# Nanobody variants against an FMN-binding negative transcriptional regulator

A lone tryptophan lay on a strand in the binding site of this FMN-binding negative transcriptional regulator, near a helix of mixed charge and a loop bearing two aspartates. The complexes described here were modeled, and every outcome was predicted from them rather than measured.

Target sequence: MGHVSNTSAAASLYVPRFNVMDPDAVRPFVESVATAQLVTVGEDGVPDATFLPVLWEDDRLVGHLARANAHWRRIVDGSPALAIVTGPDAYISPSWYATKAEHGKVVPTWNYSVVHLRGRVCVHDDAGWVRGLVTRLTDRHESPRDEPWAVSDAPADYIEKNLRPIVGVSLLVESVEAKAKLSQNRSDEDRSGVASGLADDGRDPSSLVIS

Starting nanobody (VHH): QVQLVESGGALVQPGGSLRLSCAASGFLDGINIMRWYRQAPGKEREWVAAIDISDGSTTYEDSVKGRFTISRDDARNTVYLQMNSLKPEDTAVYYCAANQLLWDDERGRYDLKDHWGQGTQVTVSS

Backbone model:
């Protein structure tokens, strides 16, 4: 009995060429969203998923899970896994397109950005590893603040107690599928209409339509 | 294809300083982070410092904070590591590294590729 590794077509996120995210934008996007759904498949073939804060450090996406979350116990070290990083999304009304009045060749759609990171997952049930990650996660989100809080600001014994209920995970990233569907195939006039429509709906156009 | 070439490694006395350089050439699109690593005899390679090309932010391994500074020269595609207050424990081969997102037309995705320099020897004699 052998396992069958699917070809790339069966595992691909659908990304038309004009929606491929600029490679220089991919890592900043993942860092800006700062969270992912980690999807793994255990020995029984059933997928598990957990939403978690992440850092992308070099070739690894790292994060942690609650020890009480059974997901980590079902992870087979070195097995294939997927992390899904999802940005803002919105419905785009065809009524926002300037060209509707010109030719009527408009349909509704949904704009969004998403990145799939694929690779090999490992569990890190090690206090030193987890402390290092928690420190780096804290520093990442505190460093822009006027008075950054640091892990060292709390008593060391209290920090150690709060590390016990968490387990580390890492994804060694092997490939990335990155989609930005932001009306790139529309004229400048249509995109201006989309930006105005989004703003009227109370949405920030800067992440939902390309300028 | 990307090439990374380190230079500046030397023999120095404890307390001395060195500046390492890493010159990058070739097709550099998709490189967002460059890093320095080091490997002491008999030890595993360890991360030392990193710089984010997009915003210039830097990070350091704890044992080198305050002594080492990573910086870049965008015009020359070069990253530097200024090493001050050198200790015998800093003796190692220093490597420059980068990760690159390379578009794979056949698969419709980016593949993540590691690039490494050949290394430059730093020796701090006791």
């Amino acid at each position: 009995m052998g396992h069958v590794s699917n070809t790339s077509a069966a595992a691909s996120l659908y990304v038309p060429r004009f929606n491929v995210m600029d490679p220089d934008a991919v890592r900043p996007f993942v860092e800006s969203v700062a969270t992912a759904q980690l999807v793994t498949v255990g020995e029984d073939g059933v997928p598990d998923a957990t939403f978690l804060p992440v850092l992308w450090e070099d070739d690894r996406l790292v994060g942690h899970l609650a020890r009480a979350n059974a997901h980590w116990r079902r992870i087979v070290d070195g097995s294939p896994a997927l992390a899904i990083v999802t940005g803002p999304d919105a419905y785009i009304s065809p009524s926002w397109y300037a060209t509707k009045a010109e030719h009527g060749k408009v349909v509704p759609t949904w704009n969004y950005s998403v990145v799939h990171l694929r690779g090999r997952v490992c569990v890190h049930d090690d206090a030193g590893w987890v402390r290092g990650l928690v420190t780096r996660l804290t520093d990442r989100h505190e460093s822009p603040r006027d008075e950054p809080w640091a892990v060292s600001d709390a008593p060391a014994d209290y920090i150690e107690k709060n590390l016990r209920p968490i387990v580390g995970v890492s994804l060694l990233v092997e490939s990335v599928e990155a989609k930005a569907k932001l009306s790139q195939n529309r004229s400048d006039e249509d995109r201006s209409g989309v930006a105005s429509g989004l703003a009227d709906d109370g949405r920030d156009p800067s992440s939902l339509v390309i300028s | 294809q990307v090439q990374l070439v380190e230079s500046g490694g030397a023999l120095v006395q404890p307390g001395g300083s060195l500046r390492l350089s890493c010159a990058a050439s070739g097709f550099l699109d998709g490189i967002n982070i460059m890093r320095w690593y080091r490997q002491a005899p008999g030890k595993e390679r360890e991360w030392v410092a990193a710089i984010d090309i997009s915003d210039g932010s830097t990070t350091y391994e704890d044992s080198v904070k305050g002594r080492f500074t990573i910086s870049r020269d965008d015009a020359r595609n070069t990253v530097y590591l200024q090493m001050n207050s050198l200790k015998p424990e800093d003796t190692a081969v220093y490597y420059c590294a980068a990760n690159q997102l390379l578009w794979d037309d056949e698969r419709g995705r980016y593949d993540l590729k590691d690039h490494w320099g050949q290394g430059t020897q730093v020796t701090v004699s006791s």

Numbering is sequential along each chain and follows no antibody scheme. All edits were made in the binder, each on the current lead, beginning with the starting design.

## Round 1: N99G and R107N

In CDR3, N99 rested against target D58, while R107 had no steady partner. Predicted affinity decreased, and both edits were dropped. The variant could not be placed reliably, which left the cause uncertain.

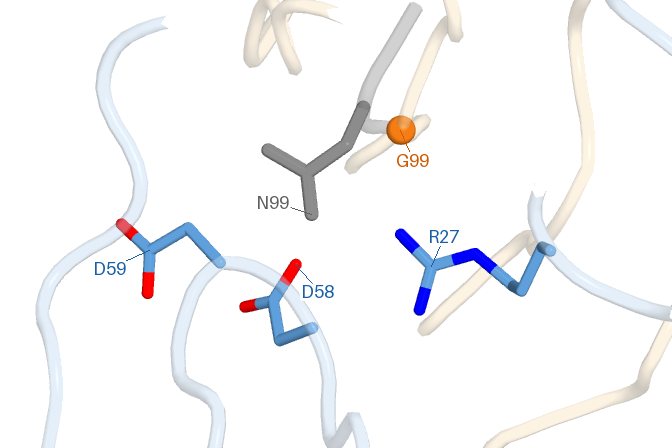
N99G laid onto the earlier pose, with the old side chain gray, the new one orange and target R27, D58 and D59 blue. Only one of the repeated predictions is pictured each time, with dashes for its possible hydrogen bonds; only those that persist from model to model count as bonds in the text.

## Round 2: D29S and L112V

D29 in CDR1 grazed target D24. L112 in CDR3 lay against target W56, D59 and V173 and shared a backbone hydrogen bond with E174. Computed binding went up, making this variant the current lead.

V112 kept the backbone bond and contacted target V173 and E174, while S29 brushed target P23 and D24. Valine's preference for strands or the removal of a negative charge near D24 may have helped, but neither edit was tested alone.

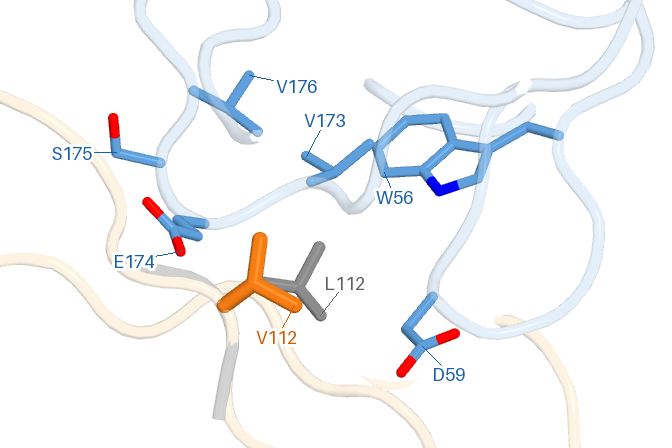
L112V with target W56, D59, V173 and E174.

## Round 3: G30H and N32Y

In CDR1, the G30 backbone hydrogen-bonded to target D24, while N32 bonded to the D24 backbone and leaned on target R27. The variant ranked lower and was set aside.

H30 touched target P23 and bonded to D24, whereas Y32 retained only the contact with R27. Elsewhere, binder D52 gained a salt bridge to R27, but binder I33 shifted from R27 to target D58 and binder L101 lost target V176. The two rings may have displaced the binder unfavorably.

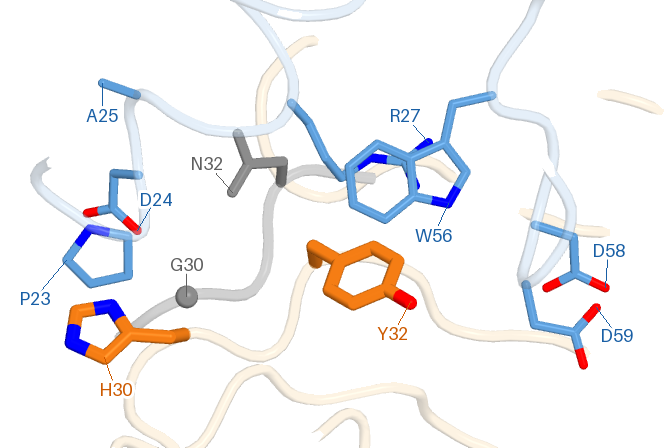
G30H and N32Y with target P23, D24, R27 and W56.

## Round 4: D55N

D55 in CDR2 made no consistent contact with the target. Predicted affinity was essentially unchanged, and the current lead stayed. N55 only skimmed target E31, apparently too lightly to matter in this background.

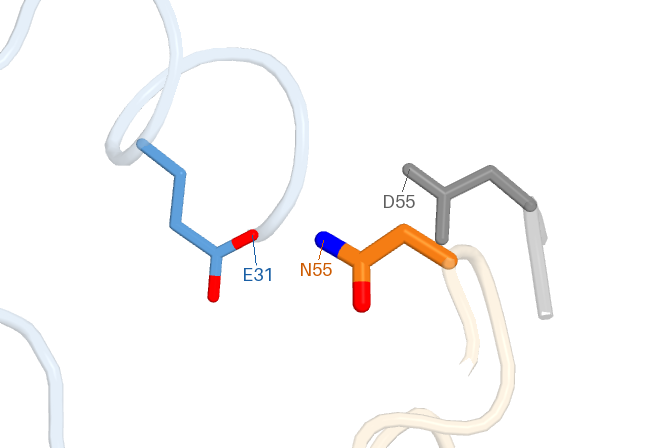
D55N with target E31.

## Round 5: N99K and R109N

In the current lead, N99 hydrogen-bonded to target R27 and touched D59, while R109, also in CDR3, lay against target S175. Computed binding went down sharply, and the pair was rejected. No dependable pose emerged, though a lysine near the positive R27 could have been unfavorable.

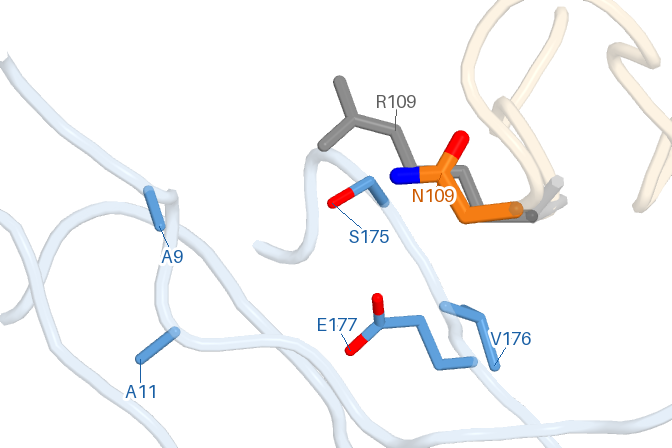
R109N with target S175, V176 and E177.

## Round 6: V112N

V112 contacted target V173 and E174 and paired with the E174 backbone. The variant ranked about level, so valine was retained.

N112 preserved these contacts and added a hydrogen bond to the V173 backbone. Framework Y37 gained contact with target D58, while binder G30 and N32 lost contacts with target D24 and R27, respectively. Gains and losses may have canceled.

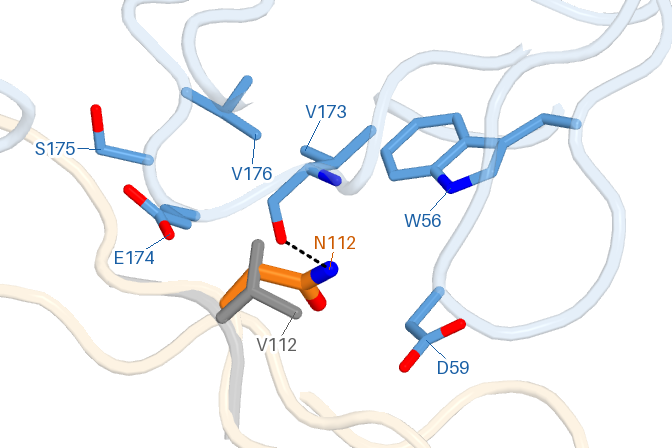
V112N with target V173 and E174.

## Round 7: G30K and N99Y

G30 bonded through its backbone to target D24, and N99 contacted target R27 and D59. These edits were predicted to weaken binding greatly and were discarded. The binder's placement was unresolved, but either larger side chain could have crowded the interface.

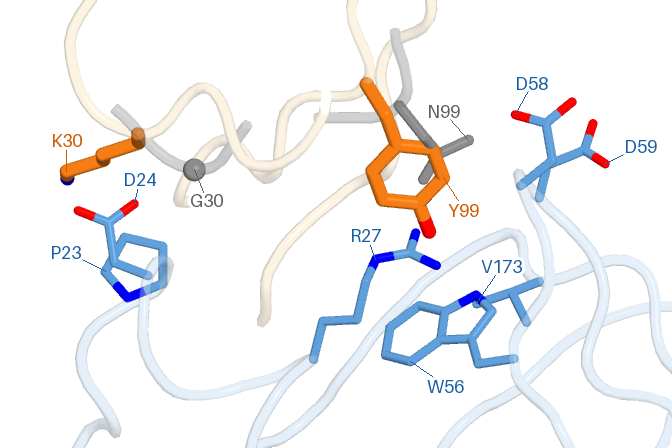
G30K and N99Y with target D24, R27 and D59.

## Round 8: I33L and R109Y

I33 in CDR1 rested on target R27, and R109 on target S175. The variant ranked far lower, leaving the current lead in place. Without a trustworthy pose, contacts could not explain the loss.

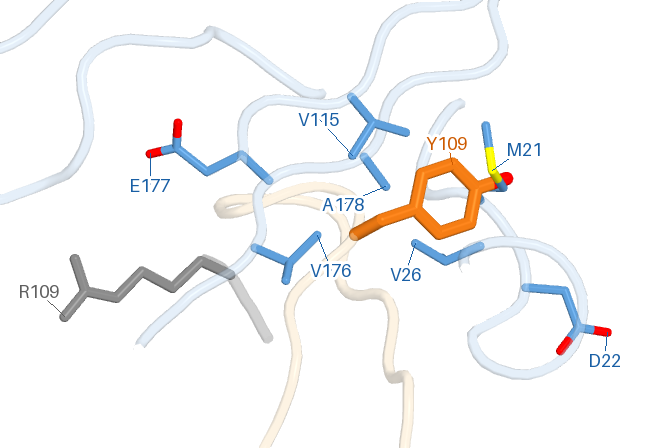
R109Y laid onto the earlier pose, with target V176, E177 and A178.

## Round 9: L101Y

L101 in CDR3 nestled among target V26, W56 and V176. Predicted affinity decreased steeply, and leucine stayed. No reliable complex was obtained, but this single edit suggested that the hydrophobic patch accommodated leucine much better than a longer, polar-tipped ring.

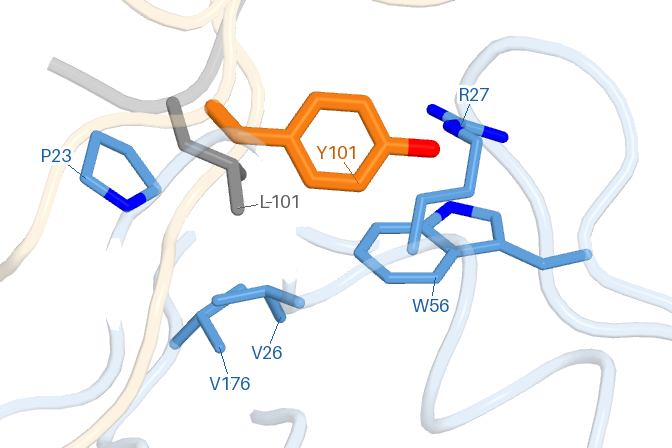
L101Y laid onto the earlier pose, with target V26, W56 and V176.

## Round 10: I31K and D105G

I31 in CDR1 brushed target D24, and D105 in CDR3 formed a salt bridge with target R17. Computed binding went down markedly, so neither edit was kept. The pose was uncertain. Glycine could not have kept the salt bridge and may have loosened the loop, although I31K could also have contributed.

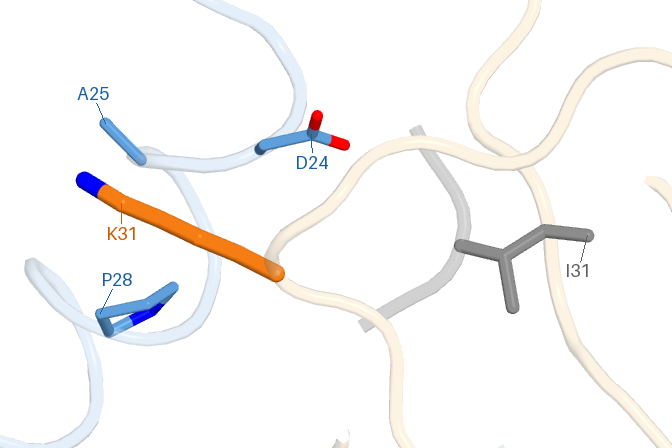
I31K laid onto the earlier pose, with target D24, A25 and P28.

## Round 11: I31K and Y110D

I31 had only a glancing contact with target D24. Y110 in CDR3 lay against target V20, P23 and V176, hydrogen-bonded to the M21 backbone and paired its own backbone with that of V176. Predicted affinity decreased greatly, and the pair was dropped.

The variant had no credible placement. Aspartate probably suited this nonpolar surface poorly, though its effect was not separated from that of I31K.

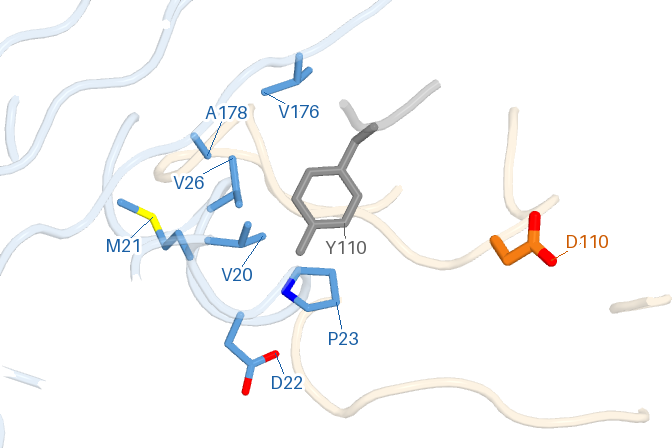
Y110D laid onto the earlier pose, with target V20, M21, P23 and V176.

## Round 12: L101I and V112I

L101 contacted target V26, W56 and V176, while V112 lay along target V173 and E174. The variant ranked far below the current lead and was abandoned. Its pose remained undefined. Both edits preserved hydrophobicity, which suggested that shape mattered at one or both positions.

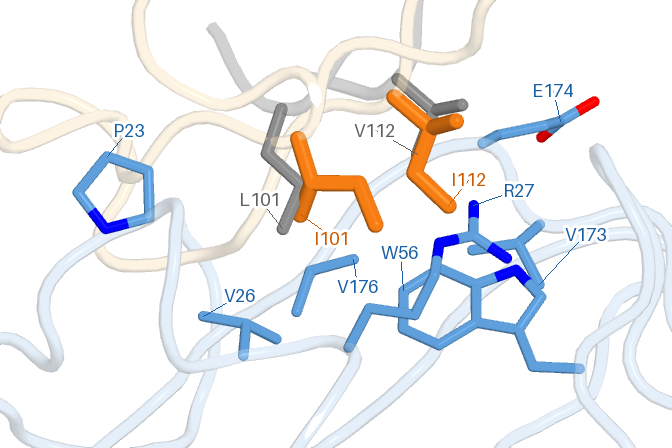
L101I and V112I laid onto the earlier pose, with target V26, W56, V173 and V176.

## Round 13: Y110Q and D114R

Y110 covered target V20, P23 and V176, and D114 in CDR3 sat near the like-charged target D58 and D59. The edits were predicted to weaken binding severely and were not retained. No firm pose resulted. Any benefit from reversing the charge may have been outweighed by arginine's bulk or the loss of the aromatic ring.

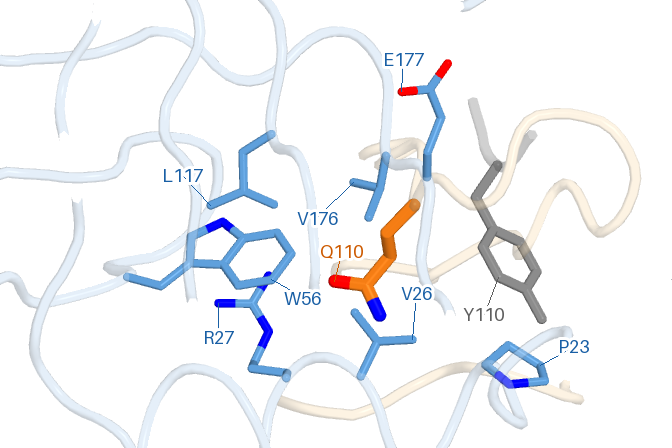
Y110Q laid onto the earlier pose, with target P23, V26 and V176.

## Round 14: L101T and D111R

L101 occupied the patch around target W56, while D111 in CDR3 lightly touched target E174 and S175. Computed binding went down by a wide margin, and the current lead stood. The complex was unresolved. The smaller, more polar threonine may have filled the patch poorly, but D111R could not be ruled out.

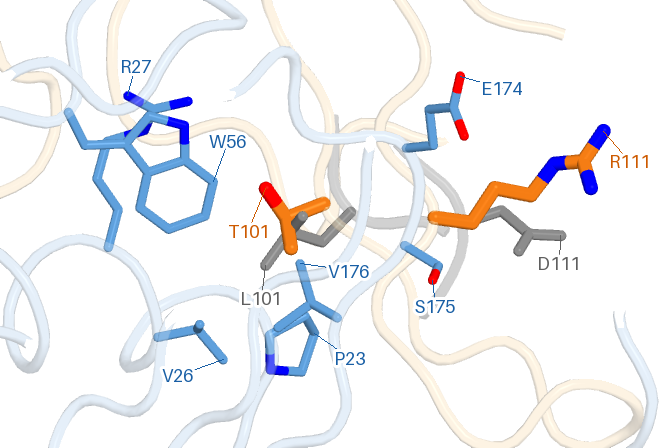
L101T and D111R laid onto the earlier pose, with target V26, W56, E174 and S175.

## Round 15: R109D

R109 lay against target S175. Predicted affinity decreased sharply, so arginine was kept. Although no reliable pose was found, aspartate would have offered less reach and placed a negative charge beside the strand carrying target E174 and E177.

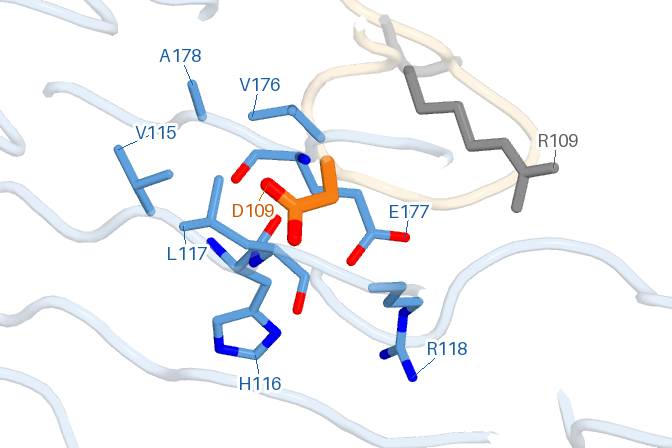
R109D laid onto the earlier pose, with target V176, E177 and A178.

## Round 16: N32L and D52I

N32 bonded to the backbone of target D24 and touched R27, while D52 in CDR2 sat close to the like-charged target E31. Computed binding went up greatly, and the variant became the current lead.

L32 reached target W56, and I52 rested on R27. Binder S54 gained contact with target P28, binder I33 moved from R27 to target D58, and binder R35 lost its packing against D58. Added nonpolar contact and relief of repulsion near E31 plausibly both helped, although their shares were not separated.

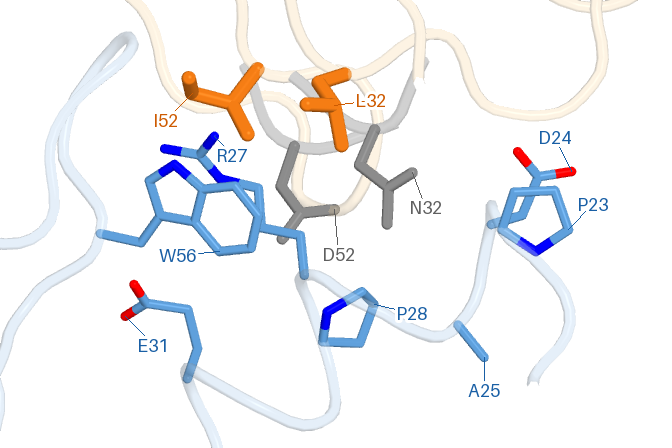
N32L and D52I with target R27, P28, E31 and W56.

## Round 17: D55N

D55 still lacked a steady target partner in the current lead. The edit was predicted to strengthen binding and was carried forward.

N55 hydrogen-bonded to target E31. Binder S29 also gained a hydrogen bond to target D24, while binder I33 and S54 gained contacts with target D59 and R27, respectively. The same edit had been neutral in round 4, so N32L and D52I may have seated CDR2 where the amide could reach the glutamate.

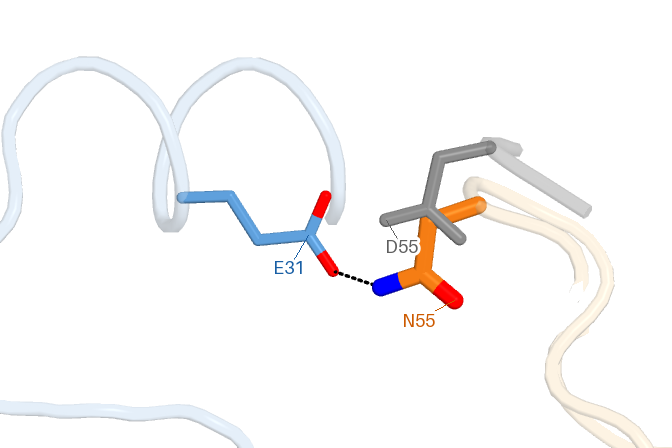
D55N with target E31.

## The best design and what the target favored

The round 17 variant was the best overall and ranked far higher than the start. It carried D29S, N32L, D52I, D55N and L112V.

Final sequence: QVQLVESGGALVQPGGSLRLSCAASGFLSGILIMRWYRQAPGKEREWVAAIIISNGSTTYEDSVKGRFTISRDDARNTVYLQMNSLKPEDTAVYYCAANQLLWDDERGRYDVKDHWGQGTQVTVSS

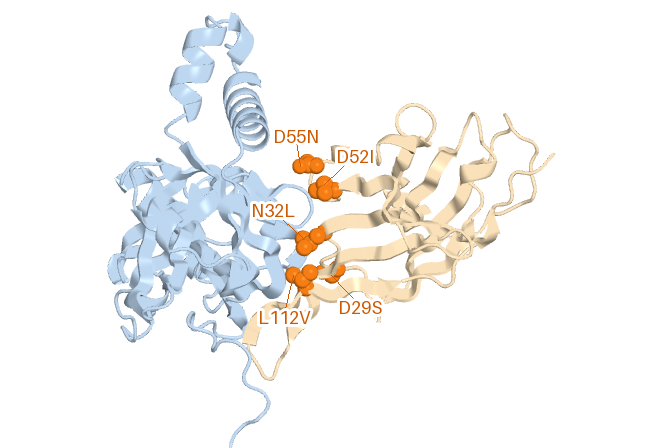
The final complex, with the target pale blue, the binder pale orange and side chains that differ from the start as orange spheres.

The predictions favored a well-fitted hydrophobic center, with binder L101 on target P23, V26 and V176, and binder Y110 on target V20, P23 and V176. Binder positions 110 and 112 also paired with the target strand through their backbones, and valine or asparagine served about equally at 112. Arginine was preferred at binder position 109. Salt bridges from binder D105 to target R17 and from binder R35 to target D58 and D59 flanked this center, though neither residue was tested alone.

Along the target helix, the predictions favored aliphatic side chains at binder positions 32 and 52 together and, with those present, a neutral amide at 55 facing target E31. The small binder residues S29 and G30 held target D24.

The clearest things to avoid were tyrosine at binder position 101 and aspartate at 109. Paired edits also argued, less directly, against enlarging binder G30, replacing N99, removing the Y110 ring or leaving an acidic side chain close to target E31.